# Fitting an antibody to a proline loop on ParE

A proline, the second of two in a row, sits in a short loop between arginine-rich strands of the plasmid stabilization system protein ParE from Alphaproteobacteria. This loop and its surroundings were the target site for an antibody Fv.

Target sequence: MLPVRLSPRTLADRDRLFAFLVEMSPQVADRAMAVLQDALGDIGKFPRLGRPGPPGYRRLVVRFGQGGYEVRYRIVPDAVLVTRIFHTREDR

Starting design: VH: QVQLVQSGAEVKKPGASVKVSCRASGYNITNSYISWVRQAPGQGLEWMGWINAKSGETDYSQKLQGRVTMTTDTSTNTVYMELRTLQSDDTAVYYCARHQNIDPDDDTDTGLGVWGQGTTVTVSS VL: DVVMTQSPLSLPVTLGQPASISCRSSQSVLDLDGNTYLNWFQQGPGQSPRRLIYKVSNRDSGVPDRFSGSGSGTDFTLKISRVEAEDVGVYYCMQLWDSPYTFGGGTKVEIK

The two are predicted to dock like this:
């Protein structure tokens, strides 16, 4: 199990996603953050869970409602470094 | 100047293994991911996998999973690619190539910007 | 896997004339970070591949400005505005969006 660290950009991503959701429903926002927190725990336990993306990082898609989130991270000797969290789009 | 220098040509029999080295000069190899790419005679390029030269993390092409191993020796600034259970269709030129960007916050390009000279591996009865 | 399809497979061209190479991916290689992970490589006779273009349209240092890349979604193009003798070789597109990373089949450029 590796500790999970969030970059400053990831903290901003999380805050932005929360602010968007809380405007619609505080309860939905809370559930989304709980789902993201569980996903962060999962990559700490299973760092190779996400698929390799462009060179140097992995991505884990987390379903939530009709869409979801992509957690972007990389594995370093001492940690899992989360670098971004995006809202996914159905029609990439 | 950044260079990747590979070990020399190899002739192998079916069932043997080959281990190709790729030594970096002009930079510390732990500041990169290294991909291996092969090219059968008269054919196109095939990506085999990459290694994070710092952490030792790898991602191998599923076609080669179970037969390929990539390792780093930081003391000699070198990565290795070993291909086991060789078959005649493994005859190819094998290249190492550097993914330039290990920092995910850096907006510079990544992907195979520096290439080794190639290592010819011939597998024949 | 993302399949990359190049056309034409062979491209004989007159010196000084333009050349255009097409690359099509089986699915979008546009990432959520806004980058499109599509590179172009040149391999001269008997040589290692050399990167020409990264992320669709960014020319590598030392690559002449007669080379340009364009495209979006699944359709990409490499153009040589005026072909020179040293441009002979095989050109490959490559996606680096999803593992396994995959190359196109190559386009052989020759002087006719």

Every structure and every effect on binding described here was computed, not measured. HC and LC mark residues of the antibody's heavy and light chains, numbered sequentially along each chain rather than by an antibody scheme. Residues without a chain label belong to ParE.

## 1. LC D98→H

LC D98, in CDR-L3, formed salt bridges with R51 and R59. Mutating it to histidine was predicted to impair binding.

No reliable pose emerged, but a mostly neutral histidine would be a poor substitute for a carboxylate between arginines. The starting sequence remained the working design.

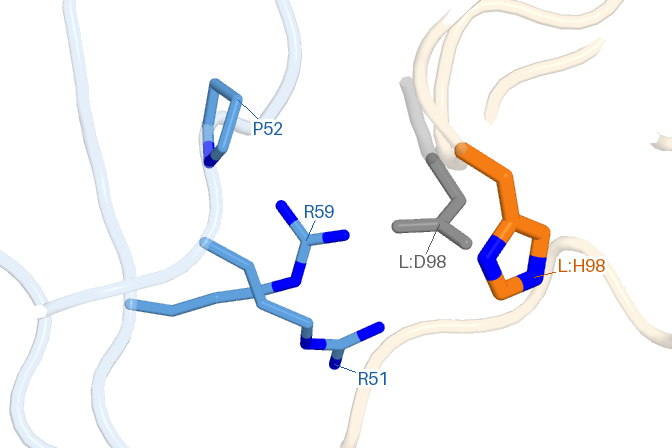
LC D98→H beside R51, P52 and R59, with the old side chain gray, the new one orange and target residues blue. The close-ups each come from a single predicted structure, whose polar contacts are dashed; the discussion ignores those that don't recur across predictions.

## 2. LC D31→Q

In CDR-L1, LC D31 hydrogen-bonded to Y57 and paired with R72, while lying near the like-charged E70. Carrying glutamine there, the antibody was expected to bind worse than the working design.

Its placement on ParE was uncertain. Losing the attraction to R72 may have cost more than easing the repulsion from E70 gained. Aspartate stayed.

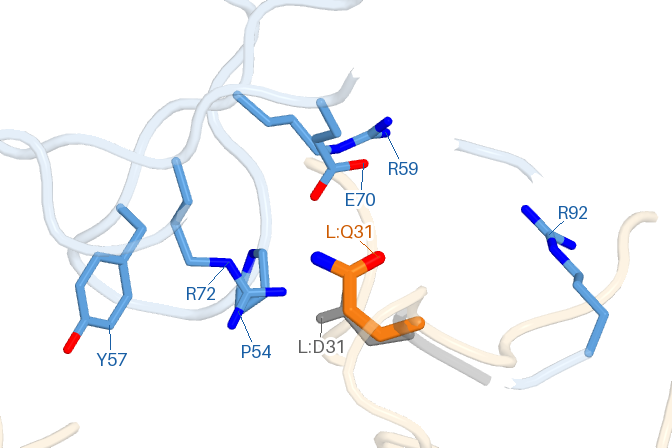
LC D31→Q with Y57, R59, E70 and R72.

## 3. LC L32→T

Next along the loop, LC L32 rested against E70, F86 and T88. Predicted affinity fell after the mutation to threonine.

The new contacts could not be established, though a shorter, more polar side chain would probably cover the F86 ring less well. Leucine was retained.

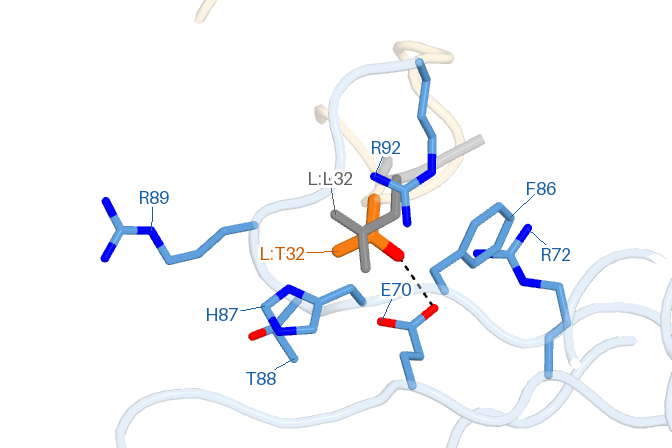
LC L32→T with E70, F86, T88 and their neighbours.

## 4. HC T58→S

HC T58, in CDR-H2, hydrogen-bonded to R48 through its backbone. Putting serine there made essentially no difference to modelled binding.

The serine only grazed the target's R58. HC Y33 also lost its hydrogen bond to the G56 backbone, and LC L32 its contact with T88, suggesting that these interactions were dispensable here. The mutation was not carried forward.

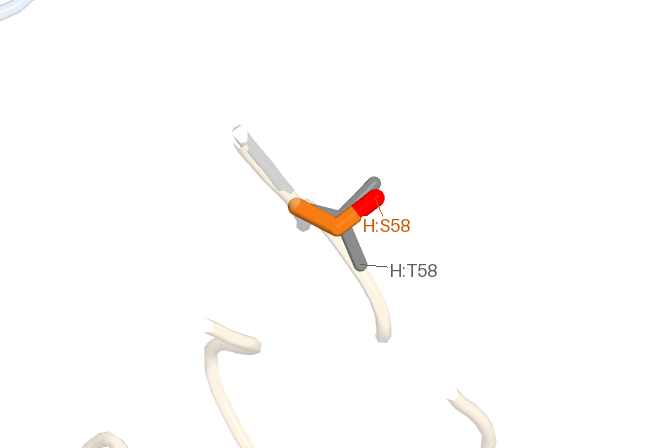
HC T58→S, with no target residue close enough to draw.

## 5. LC D33→E and LC D98→H

This design lengthened LC D33, a CDR-L1 residue paired with R72, and again put histidine in place of LC D98, the partner of R51 and R59. In the prediction, it underperformed the working design.

No trustworthy pose was obtained, and both mutations were dropped. Because the histidine had been unfavorable alone, the result said little about the glutamate.

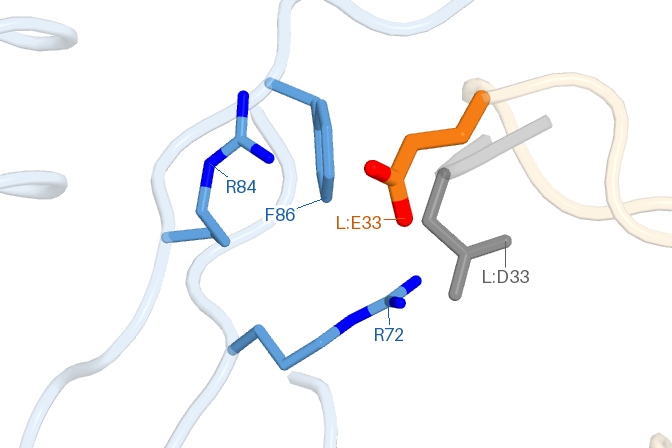
LC D33→E, laid onto the earlier design's pose, with R72, R84 and F86.

## 6. LC W97→Y and LC Y101→H

Two CDR-L3 aromatics changed together. LC W97 lay against R59 and hydrogen-bonded to it through the antibody backbone, while LC Y101 bonded to the G53 backbone and contacted G53 and P55. Relative to the working design, the pair made the predicted interaction stronger.

LC Y97 preserved the interactions with R59, and LC H101 just brushed G53, P54 and P55. Smaller rings may have let the loop settle better, but the contacts did not explain the gain, and neither mutation could be credited alone. Both entered the working design.

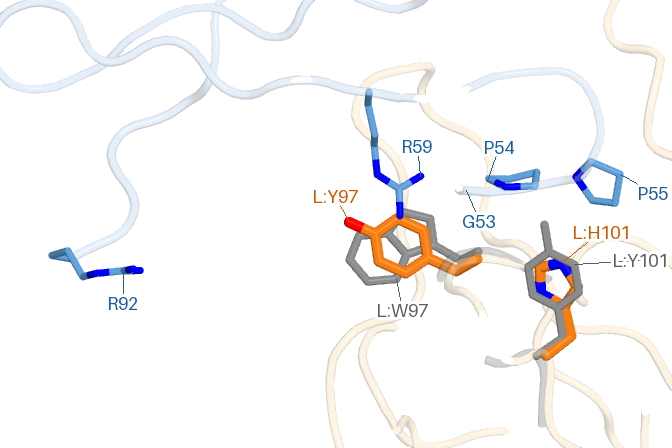
LC W97→Y and LC Y101→H with G53, P54, P55 and R59.

## 7. LC Y97→K

The new LC Y97 lay against R59 and held it with a backbone hydrogen bond. Lysine in its place probably impaired binding, according to the calculation.

The geometry was unresolved. An aromatic ring offers arginine a flat face, whereas lysine brings a like charge, which plausibly accounted for the loss. Tyrosine stayed.

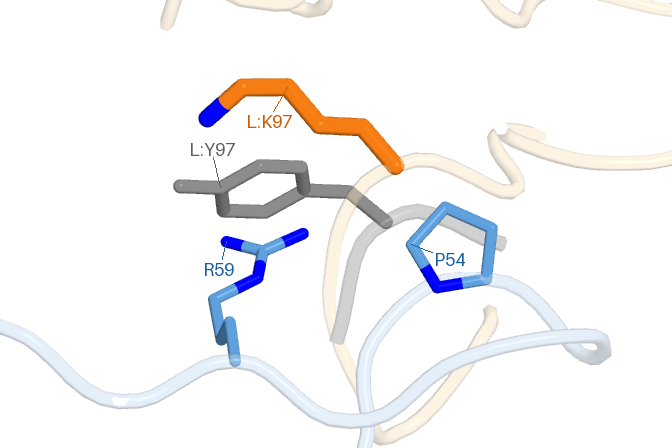
LC Y97→K with P54 and R59.

## 8. LC L32→T

Threonine was tried again in the updated working design, where LC L32 still contacted E70, F86 and T88. Carrying it, the antibody was predicted to bind far worse.

Again no dependable pose resulted. A loss in both backgrounds suggested that this patch needed leucine's nonpolar bulk, and the mutation was discarded.

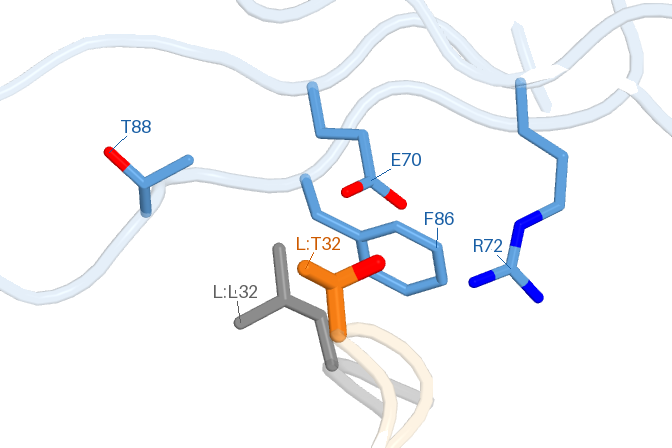
LC L32→T, laid onto the earlier design's pose, with E70, R72, F86 and T88.

## 9. LC L96→W

By this stage, LC L96 in CDR-L3 made only glancing contact with G53, P54 and P55. After the mutation to tryptophan, computed affinity improved greatly.

The indole settled against P54 and P55. Elsewhere, HC W50 gained contact with G56 and LC D33 with F86, while HC E57 lost contact with I75. Proline rings stack well on aromatic faces, so tryptophan probably supplied a surface that leucine could not. It joined the working design.

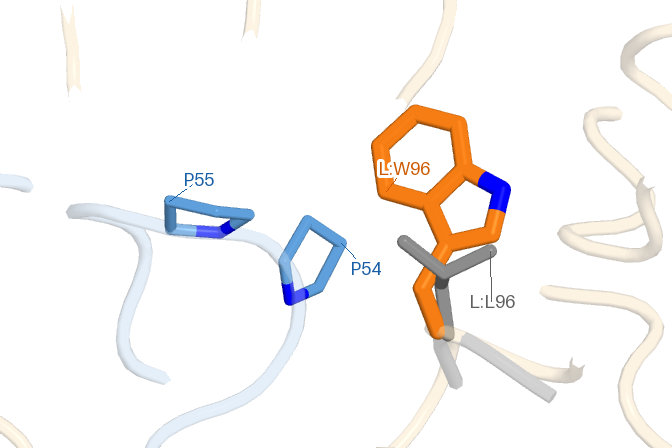
LC L96→W with P54 and P55.

## 10. LC D98→H

LC D98 now formed a salt bridge with R51 alone. Introducing histidine in this background was expected to make binding weaker.

The histidine merely skimmed R59. LC D33 gained a salt bridge with R84 and LC Y97 a contact with P54, but HC W50 left G56, and LC D31 lost both its pairing with R59 and its closeness to E70. The rearrangement apparently could not make up for the missing charge beside R51. Aspartate was kept.

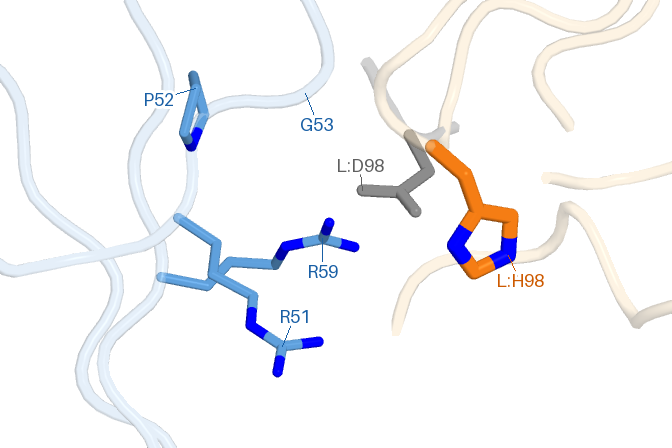
LC D98→H with R51, P52, G53 and R59.

## 11. HC N52→S

HC N52, in CDR-H2, had no consistent contact with ParE. Assessed with serine there, the antibody outperformed the working design in predicted binding.

Serine made no lasting contact either, and LC D33 lost its contact with F86, so the interface offered no explanation. The mutation was carried forward.

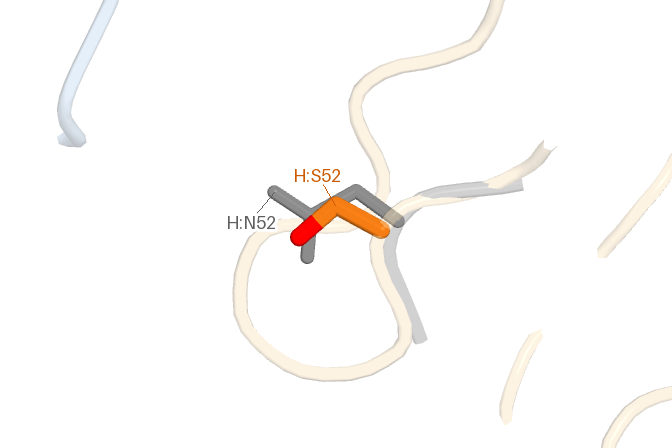
HC N52→S, with no target residue near enough to show.

## 12. HC E57→W

HC E57, also in CDR-H2, formed a salt bridge with R58. Relative to the working design, tryptophan made the modelled interaction much weaker.

The antibody could not be placed with confidence. Lost charge pairing, added bulk or both may have been responsible. Glutamate remained.

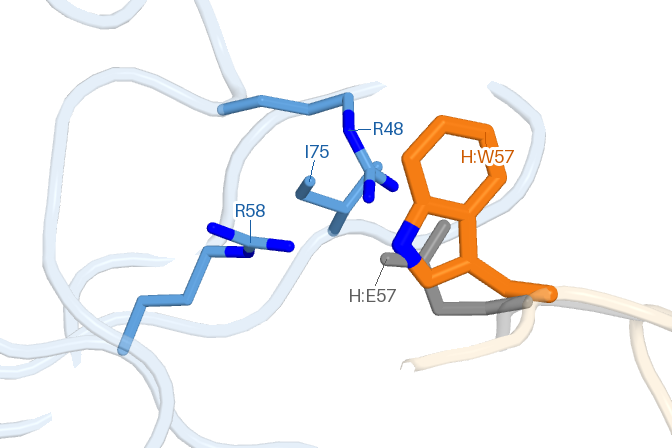
HC E57→W, laid onto the earlier design's pose, with R48, R58 and I75.

## 13. LC D33→E

LC D33, still paired with R72, was now mutated on its own. Glutamate was predicted to impair binding severely.

There was no reliable structure to inspect. Since the charge was unchanged, the extra methylene probably misplaced the carboxylate or crowded its neighbours. The working design kept aspartate.

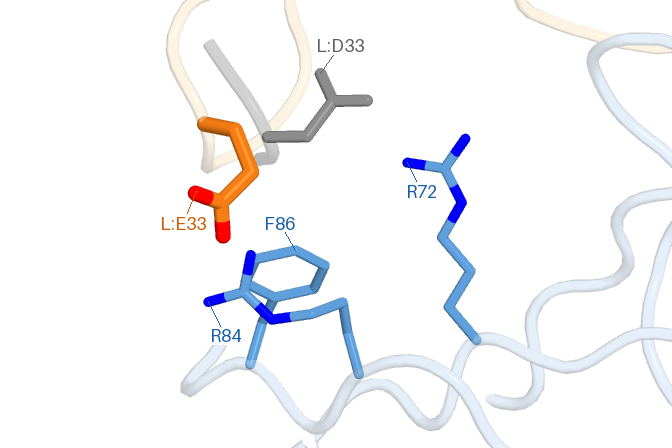
LC D33→E, laid onto the earlier design's pose, beside R72, R84 and F86.

## 14. HC K54→N

HC K54, in CDR-H2, had no regular partner on the target. Carrying asparagine instead, the antibody was expected to bind much like the working design.

The asparagine met P77, and LC D33 regained contact with F86, but these additions seemed to count for little. The mutation was not adopted.

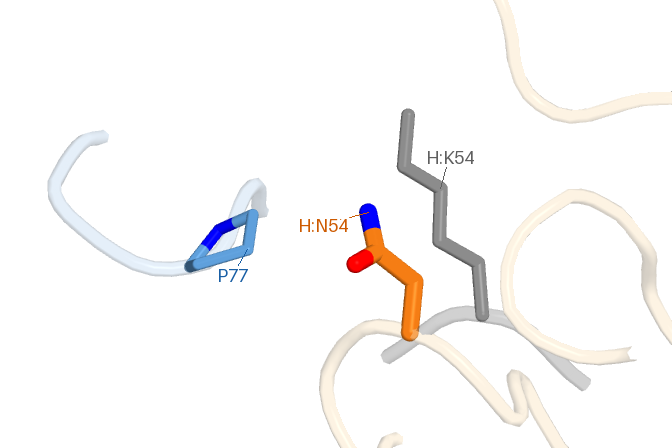
HC K54→N with P77.

## 15. LC S99→T

LC S99, in CDR-L3, sat against P52, their backbones joined by a hydrogen bond. With threonine there, predicted affinity dropped sharply.

Threonine only lightly touched P52 and G53, and the backbone bond was gone. LC H101 lost the hydrogen bond it had by then formed to the G53 backbone, and HC W50 lost contact with G56. The added methyl group likely disturbed a close fit between the loops. Serine stayed.

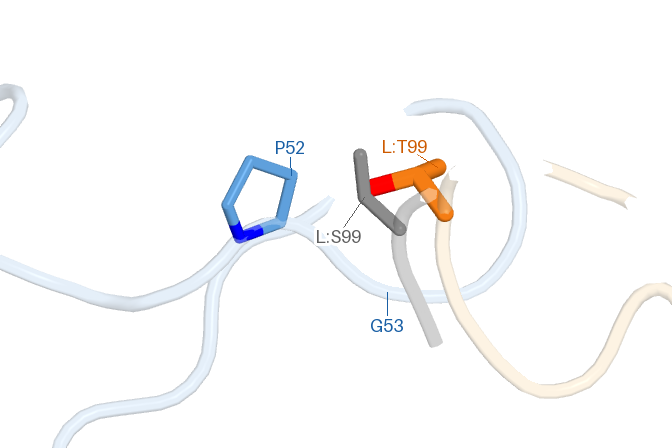
LC S99→T with P52 and G53.

## What ParE wants from a binder

Design 11 was the best overall, carrying LC L96→W, LC W97→Y, LC Y101→H and HC N52→S. It was predicted to bind far better than the start, with moderate confidence in its modelled interface.

Final design: VH: QVQLVQSGAEVKKPGASVKVSCRASGYNITNSYISWVRQAPGQGLEWMGWISAKSGETDYSQKLQGRVTMTTDTSTNTVYMELRTLQSDDTAVYYCARHQNIDPDDDTDTGLGVWGQGTTVTVSS VL: DVVMTQSPLSLPVTLGQPASISCRSSQSVLDLDGNTYLNWFQQGPGQSPRRLIYKVSNRDSGVPDRFSGSGSGTDFTLKISRVEAEDVGVYYCMQWYDSPHTFGGGTKVEIK

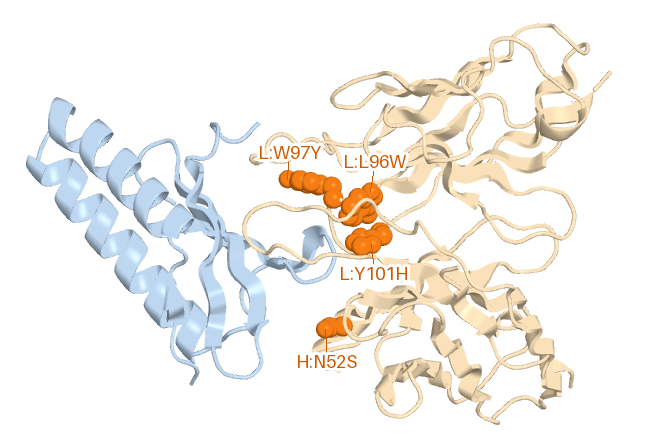
The final complex, with ParE pale blue, the antibody pale orange and side chains that differ from the start as orange spheres.

At the centre of the site, the predictions favored aromatic rings: tryptophan at LC 96 against P54 and P55, and a ring at LC 97 against R59. Tyrosine at LC 97 and histidine at LC 101 were favored as a pair. A small serine at LC 99 suited the close backbone approach to P52, and nonpolar leucine at LC 32 suited the patch around F86. Serine was also preferred at HC 52, for reasons the contacts did not reveal.

Around that centre, the predictions favored acids facing the arginines: LC D31 near R59 and R72, LC D33 near R72, LC D98 near R51, and HC E57 near R58. They argued against removing these charges, placing lysine beside R59, or trading LC L32 for threonine. They also disfavored even one extra carbon where the fit appeared tight, as with glutamate at LC 33 or threonine at LC 99.